# A nanobody against a fungal MJ1316 domain, change by change

Let us begin with a tryptophan. It sat on a helix of our target, an MJ1316 RNA cyclic group end recognition domain-containing protein from Glomeromycetes, and offered a broad aromatic surface among charged neighbours. Facing it was a nanobody of 117 residues.

The target sequence, possibly one domain of the protein: MSKVQRLKPAHKIYERLLWDQDCISGANFVIGYEDRFLGIMEATREEFESEEIPFHRVRYFKDVETGQHIWDREKRIDLITRIVL

The starting nanobody: EVQLVESGGGLVQTGGSLRLSCTASGSIIKYYDVGWYRQVPGTQYELVAGITPSGMPFYEDSVKGRFTISRDNAKNTLYLQMNSLKPEDTGMYYCAGKPRGSTVHSWGQGTQVTVSS

In silico complex, binder last:
Amino acid sequence: MSKVQRLKPAHKIYERLLWDQDCISGANFVIGYEDRFLGIMEATREEFESEEIPFHRVRYFKDVETGQHIWDREKRIDLITRIVL
Amino acid sequence: EVQLVESGGGLVQTGGSLRLSCTASGSIIKYYDVGWYRQVPGTQYELVAGITPSGMPFYEDSVKGRFTISRDNAKNTLYLQMNSLKPEDTGMYYCAGKPRGSTVHSWGQGTQVTVSS
Repeated sequence: MSKVQRLKPAHKIYERLLWDQDCISGANFVIGYEDRFLGIMEATREEFESEEIPFHRVRYFKDVETGQHIWDREKRIDLITRIVL
Repeated sequence: EVQLVESGGGLVQTGGSLRLSCTASGSIIKYYDVGWYRQVPGTQYELVAGITPSGMPFYEDSVKGRFTISRDNAKNTLYLQMNSLKPEDTGMYYCAGKPRGSTVHSWGQGTQVTVSS
């Protein structure tokens, strides 16, 4: 039985990154999102929250230090859910 | 290093209300991801509600519409208004937070909430 049939939605990953004691990845991350006119844009947490960018536009979360996508909608990457402490 | 002190817990009947407070010292929580967690004995800690420096609130699905998180930055205090309480809300409630960019939370001592039928 496949353990990764469904990618967790962006808002759940964001919640884990902010509030989960067991999450050890992504302490510093940026949010990649789709702008209707400008294409893929990146925001800091401060910008993302203050501009009220909707979670359904989020395409990835990227670790600032490594440049690695720790969650990616199109590539179906999820390094957050599979990391066990 | 921040110190967090919770208050406002107690015994209440189903349908009742409580307001939890968390007063911080040693640091300014305006710049923290700060929230409330609860533990029912024998279970994991779970986020009940959190609020970011920008004021973005987060709620566990089971408490949405019943609980409201808020912060008074002038008093360096976090609040949780809990309405329409259910026996399932019984547990030890902890105030916890971290500065942005940190993964290490600072925790209070906890305050007991008990909801009787």

Every structure and outcome here was computed, and none was checked by experiment. Residues are numbered sequentially along each chain, without an antibody numbering scheme.

That tryptophan was the target's Trp19. The nanobody's Asp33, Leu47 and Phe58 lay against it, and its Tyr37 hydrogen-bonded to the tryptophan's backbone. On a second target helix, Arg45, Glu46 and Glu49 met the binder's CDR loops, while CDR3 also reached the target's loop residues Gln21 and Ala27. A script chose the changes, and each design was built on and compared with the current lead, at first the starting nanobody.

## Gly35Ile

Gly35Ile, in CDR1, made predicted binding much weaker. The glycine had just grazed the target's Trp19, and with isoleucine the nanobody could not be placed reliably. A branched side chain probably had no room there. The lead stood.

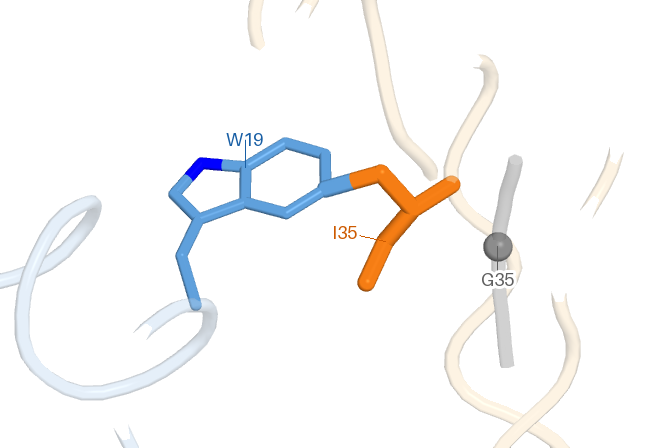
Gly35Ile beside the target's Trp19, with the old side chain in gray, the new one in orange and target residues in blue. Here and below, any dashes link polar atoms that lie close in one sampled model; the text counts only contacts that most of the models share.

## Ser54Tyr

With Ser54Tyr, in CDR2, predicted binding was stronger. Serine had hydrogen-bonded to the target's Glu49, whereas tyrosine lay across Arg45, Glu46 and Glu49. Charged side chains have hydrocarbon stems that a ring can cover, and this apparently outweighed losing both the hydrogen bond and the salt bridge from the binder's Arg100 to Glu46. This design became the current lead.

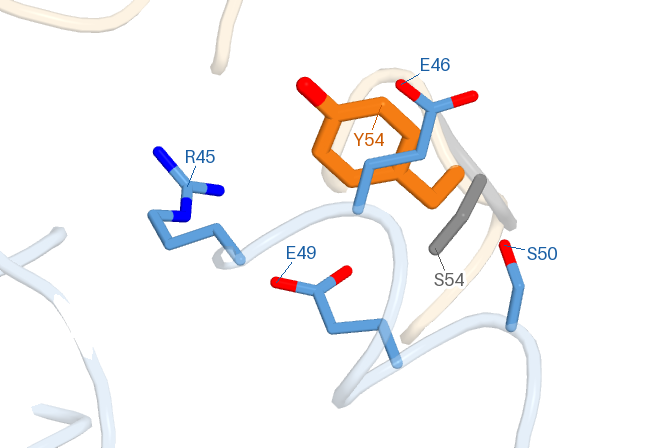
Ser54Tyr with the target's Arg45, Glu46, Glu49 and Ser50.

## Gly35Leu

Gly35Leu left predicted binding far weaker. Glycine's light touch on the target's Trp19 again gave way to an uncertain complex. Leucine branches farther from the backbone than isoleucine, so size, more than shape, seemed to be the trouble. The change was dropped.

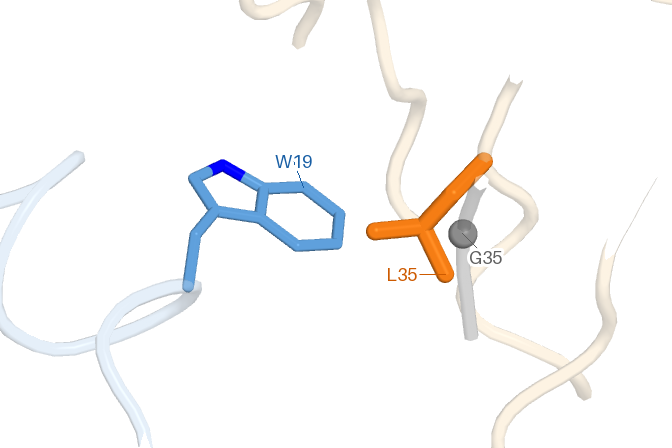
Gly35Leu next to the target's Trp19.

## Val34Phe

Next door, Val34Phe gave much weaker predicted binding and was discarded. Valine had hardly met the target's Trp19, and the backbone of phenylalanine now hydrogen-bonded to it. But the binder's Asp33 slipped off Trp19, its Tyr54 off Arg45 and its Phe58 off Leu18. Despite gains elsewhere, including the restored Arg100 salt bridge, the ring seemed to have shifted the binding face unfavorably.

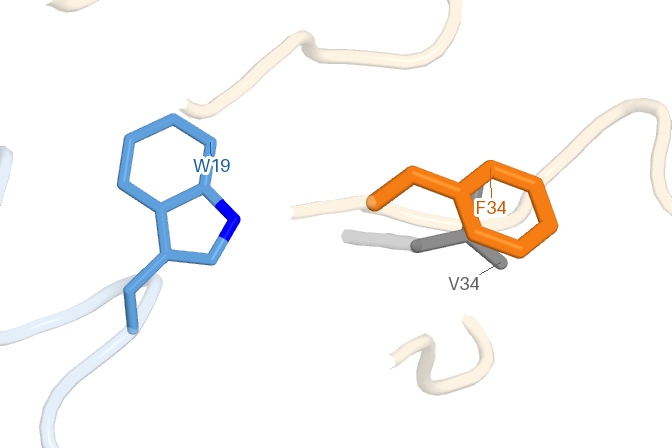
Val34Phe near the target's Trp19.

## Ile51Tyr

Predicted binding became far weaker with Ile51Tyr, in CDR2. Isoleucine had only skimmed the target's Trp19, and the variant had no dependable binding arrangement. This position usually points into a nanobody's core, where tyrosine may not have fitted. The lead was kept.

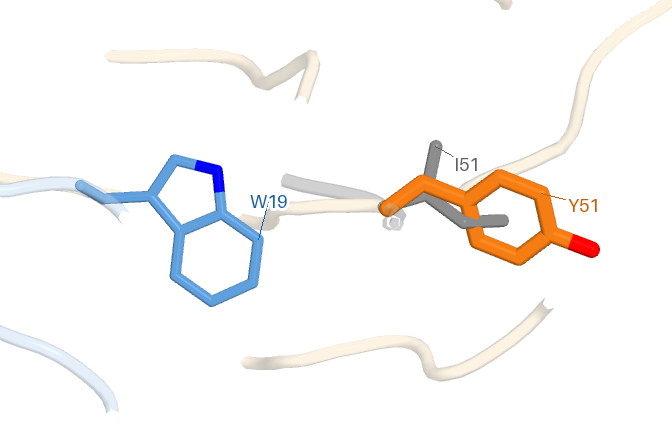
Ile51Tyr and the target's Trp19.

## Gly50Tyr

Gly50Tyr, also in CDR2, made predicted binding much weaker and was set aside. This glycine, too, had lain at the edge of the target's Trp19, and replacing it left the complex unresolved. Tyrosine plausibly filled space that the tryptophan needed.

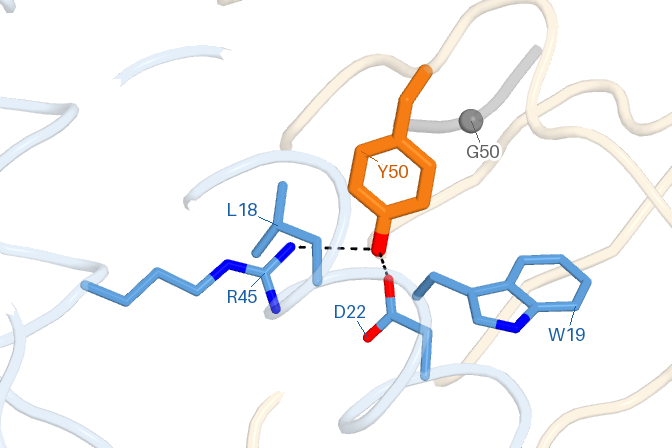
Gly50Tyr with the target's Leu18, Trp19, Asp22 and Arg45.

## Val34Leu + Tyr54Leu + Lys98Arg

Together, Val34Leu + Tyr54Leu + Lys98Arg gave far weaker predicted binding. Leu34 gained a hydrogen bond from its backbone to the target's Trp19. Leu54 touched the target's Glu49 and Ser50 but gave up Arg45 and Glu46. In CDR3, Arg98 bonded to the target backbone at Leu17 and Leu18, where lysine had reached only Leu18. The binder's Asp33 also left Trp19. No single change could be blamed, and none was kept.

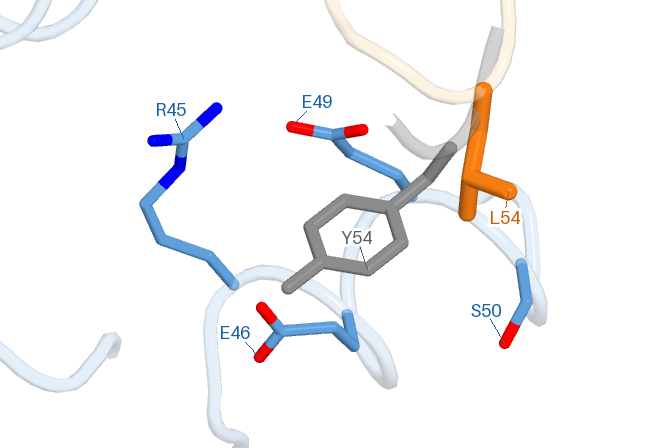
Tyr54Leu with the target's Arg45, Glu46, Glu49 and Ser50.

## Ile51Met + Gly101Thr + His105Gln

For Ile51Met + Gly101Thr + His105Gln, predicted binding was weaker. Met51 and Thr101 stayed as marginal to the interface as their predecessors, while Gln105 lost most of histidine's contact with the target's Gln21. The binder's Tyr54 and Phe58 also came away from the target's Arg45 and Leu18. Removing the ring at 105 may have contributed, but was not tested alone. The lead stayed.

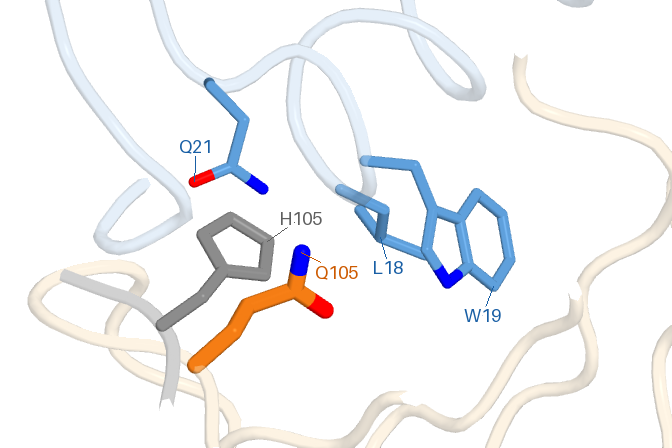
His105Gln with the target's Leu18, Trp19 and Gln21.

## Asp33Leu

Asp33Leu, in CDR1, made predicted binding much weaker. Aspartate had both rested against the target's Trp19 and formed a salt bridge with its Arg45. With leucine, similar in size but uncharged, no trustworthy complex emerged, suggesting that the charge mattered. Aspartate was retained.

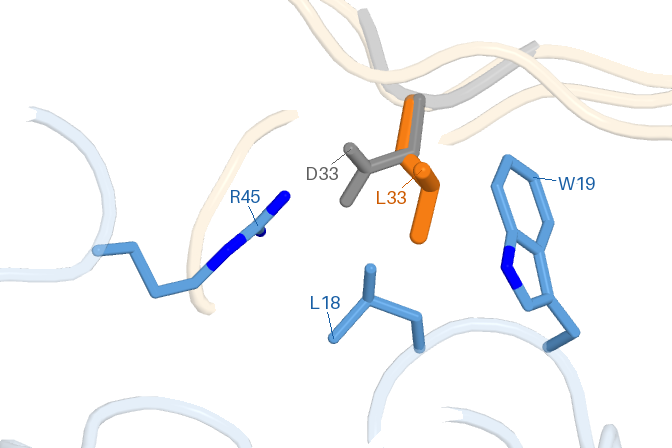
Asp33Leu, overlaid on the earlier design's pose, with the target's Leu18, Trp19 and Arg45.

## Lys98Arg + Arg100Val + Thr103Tyr

In CDR3, Lys98Arg + Arg100Val + Thr103Tyr produced stronger predicted binding. Lysine had bonded to the backbone of the target's Leu18. Arginine, with more hydrogen-bond donors, reached the backbones of Leu17, Leu18 and Gly26 and leaned on Leu18. Val100 only brushed the target's Arg45, as arginine had, but removed a positive charge near it. Tyr103 added the target's Ile24 to threonine's contact with Ala27. The credit belonged to the set, which formed the current lead from here.

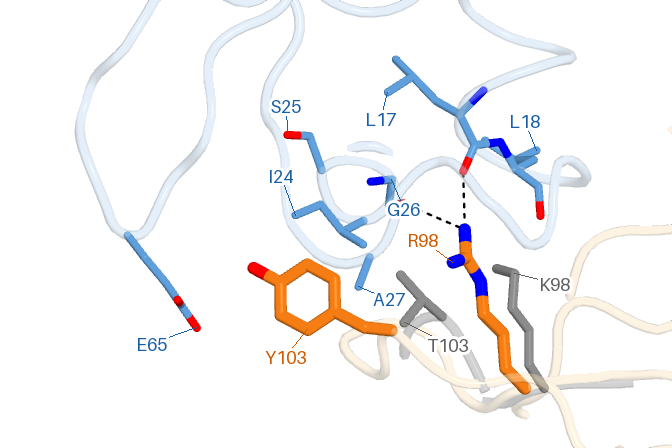
Lys98Arg and Thr103Tyr with the target's Leu17, Leu18, Ile24, Ser25, Gly26, Ala27 and Glu65.

## Asp33Trp

With Asp33Trp, predicted binding was far weaker, and the lead stood. The nanobody again lacked a reliable position on the target. Tryptophan could not replace aspartate's salt bridge to the target's Arg45, and its bulk may also have crowded Trp19.

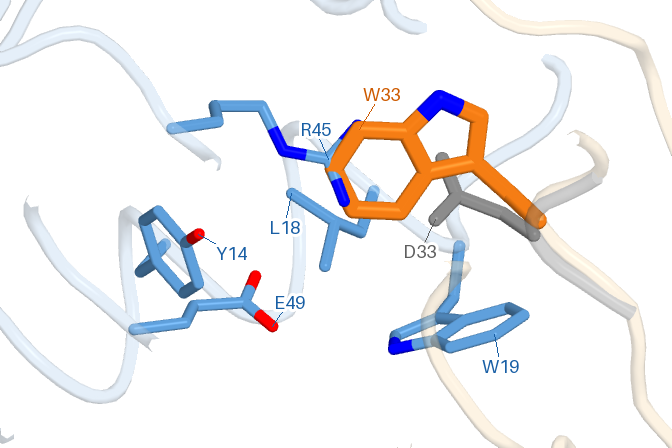
Asp33Trp, overlaid on the earlier design's pose, with the target's Tyr14, Leu18, Trp19, Arg45 and Glu49.

## Pro53Arg

Pro53Arg, in CDR2, led to weaker predicted binding. Proline had scarcely touched the target's Arg45, and arginine brought a like charge close to it. Repulsion was the likely cost, perhaps along with the loss of proline's rigidity. Proline stayed.

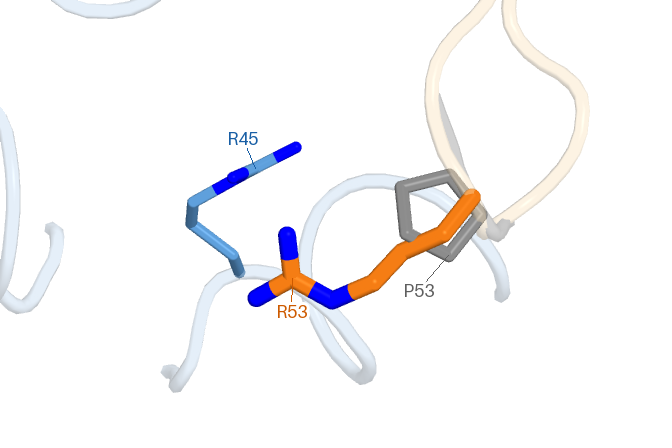
Pro53Arg beside the target's Arg45.

## Ser102Thr

Ser102Thr, in CDR3, left predicted binding about the same. Both residues merely grazed the target's Ala27, so the added methyl group apparently found little to cover. It was not carried forward.

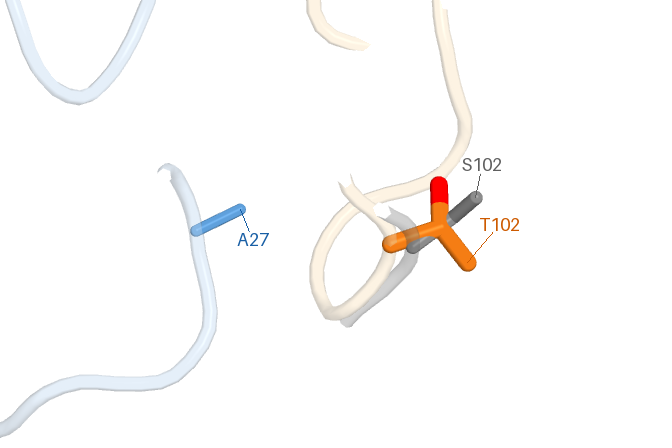
Ser102Thr near the target's Ala27.

## His105Phe

Predicted binding grew stronger with His105Phe, in CDR3. Histidine had rested on the target's Gln21, and phenylalanine kept that contact while reaching Trp19, for which a nonpolar ring seemed a better partner. The binder's Tyr37 gained a hydrogen bond to Gln21, although its Arg98 lost the one to Gly26. This design took over as the current lead.

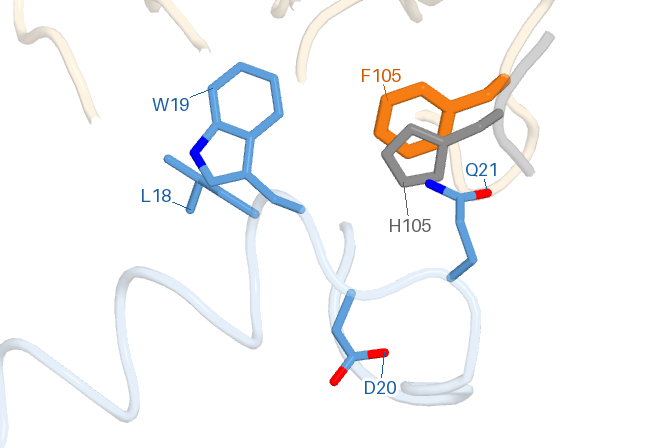
His105Phe with the target's Leu18, Trp19, Asp20 and Gln21.

## Met56Lys + Pro99Leu + Gly101Tyr

The combination Met56Lys + Pro99Leu + Gly101Tyr made predicted binding weaker and was dropped. In CDR2, Lys56 lay against the target's Glu49 as methionine had, without forming a salt bridge. Position 99 still had no lasting contact, and Tyr101 settled against the target's Asn28. The binder's Tyr37 lost its bond to Gln21. Losing proline might have loosened CDR3, but the contacts singled out no cause.

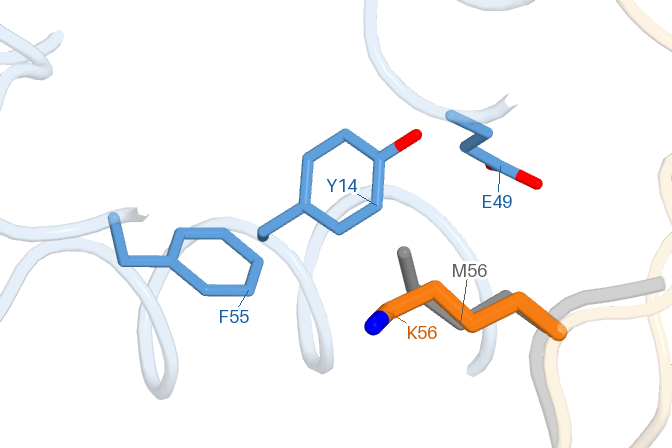
Met56Lys with the target's Tyr14, Glu49 and Phe55.

## Thr52Ile + Tyr54Val + Phe58Trp

In CDR2, Thr52Ile + Tyr54Val + Phe58Trp gave much weaker predicted binding. Ile52 touched the target's Trp19 but lacked threonine's hydroxyl for bonding to Glu49. Val54 reached only Glu49, and the binder's Met56 lost contact with that glutamate. Trp58 met the same target residues as phenylalanine: Tyr14, Glu15, Leu18 and Trp19. A weakened hold on the second helix was a plausible, unproven cause. The lead remained.

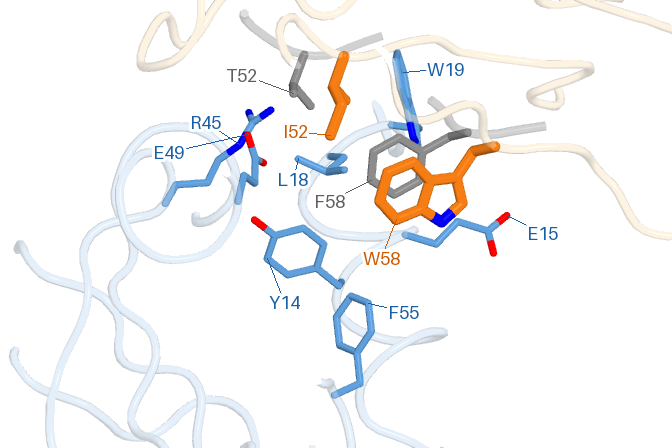
Phe58Trp and Thr52Ile with the target's Tyr14, Glu15, Leu18, Trp19, Arg45, Glu49 and Phe55.

## Tyr103Ser

Tyr103Ser made little difference to predicted binding. In the current lead, tyrosine lay on the target's Ser25 and Ala27, whereas serine only skimmed Ile24 and Ala27. The ring thus seemed dispensable, hinting that the earlier CDR3 gain owed more to position 98 or 100. The lead kept its tyrosine.

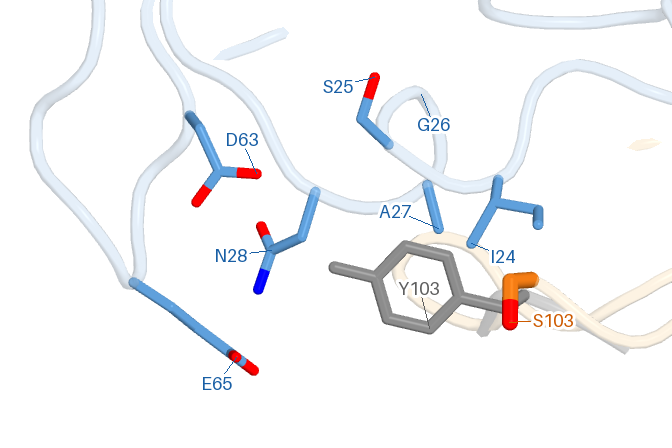
Tyr103Ser with the target's loop from Ile24 to Asn28, plus Asp63 and Glu65.

## Gly101Tyr

On its own, Gly101Tyr left predicted binding essentially unchanged and was not adopted. Like glycine, tyrosine hardly touched the target's Ala27 and Asn28. The binder's Asp61 gained a salt bridge to the target's Lys12, while its Arg98 lost the bond to Leu17. The earlier setback involving this change therefore probably depended on Met56Lys, Pro99Leu or the combination.

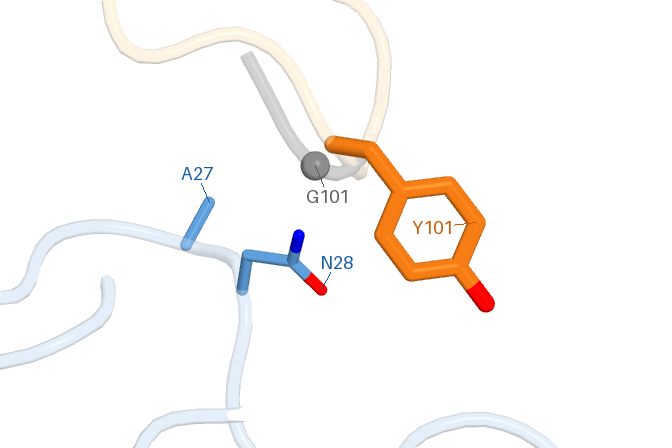
Gly101Tyr near the target's Ala27 and Asn28.

## Asp33Phe + Val34Leu + Val100Glu

With Asp33Phe + Val34Leu + Val100Glu, predicted binding was far weaker. Phe33 touched the target's Leu18, Trp19 and Arg45 but gave up aspartate's salt bridge, and Leu34 remained peripheral. Glu100 paired with Arg45, against which valine had been resting, yet did not rescue the design. The binder's Tyr37, Tyr54 and Arg98 also lost contacts. This fitted a need for aspartate at 33 without isolating it, and the lead stood.

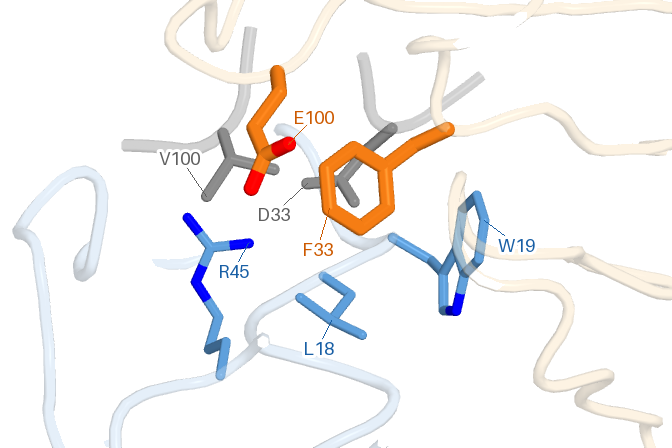
Asp33Phe and Val100Glu with the target's Leu18, Trp19 and Arg45.

## What this target wants from a binder

The best design carried Ser54Tyr + Lys98Arg + Arg100Val + Thr103Tyr + His105Phe. Its interface was modelled with confidence, and its predicted binding was much stronger than at the start.

The final nanobody: EVQLVESGGGLVQTGGSLRLSCTASGSIIKYYDVGWYRQVPGTQYELVAGITPYGMPFYEDSVKGRFTISRDNAKNTLYLQMNSLKPEDTGMYYCAGRPVGSYVFSWGQGTQVTVSS

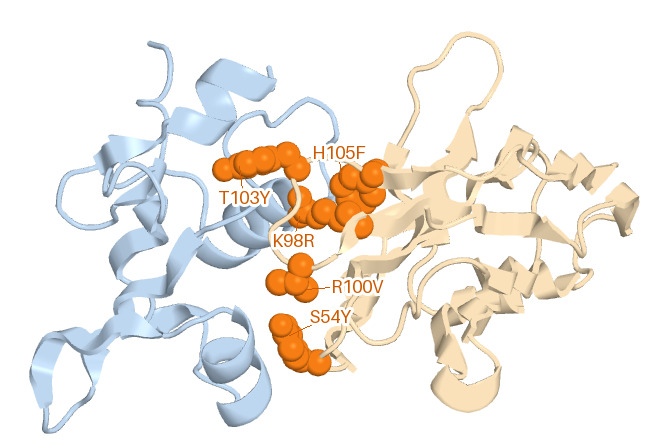
The final complex, with the target in pale blue, the binder in pale orange and side chains that differ from the start as orange spheres.

So we return to the target's Trp19. The predictions favored surrounding it with the binder's Leu47, Phe58 and Phe105, with Tyr37 bonding to its backbone and glycines at 35 and 50 apparently leaving it room. Next to it, the target's Gln21 met Tyr37, Phe105 and Trp107.

On the second helix, they favored aspartate at binder position 33 to pair with the target's Arg45, and tyrosine at 54 to span Arg45, Glu46 and Glu49. Thr52 supplied a hydrogen bond to Glu49, though it was never changed alone. Arginine at 98, bonding to the target backbone at Leu17 and Leu18, and a neutral valine at 100 were supported only as part of a set. Positions 101 to 103 tolerated the single changes tried.

The predictions argued against bulk at binder positions 35 and 50, aromatic rings at 34 and 51, a positive charge at 53, and trading the carboxylate at 33 for a hydrophobic side chain.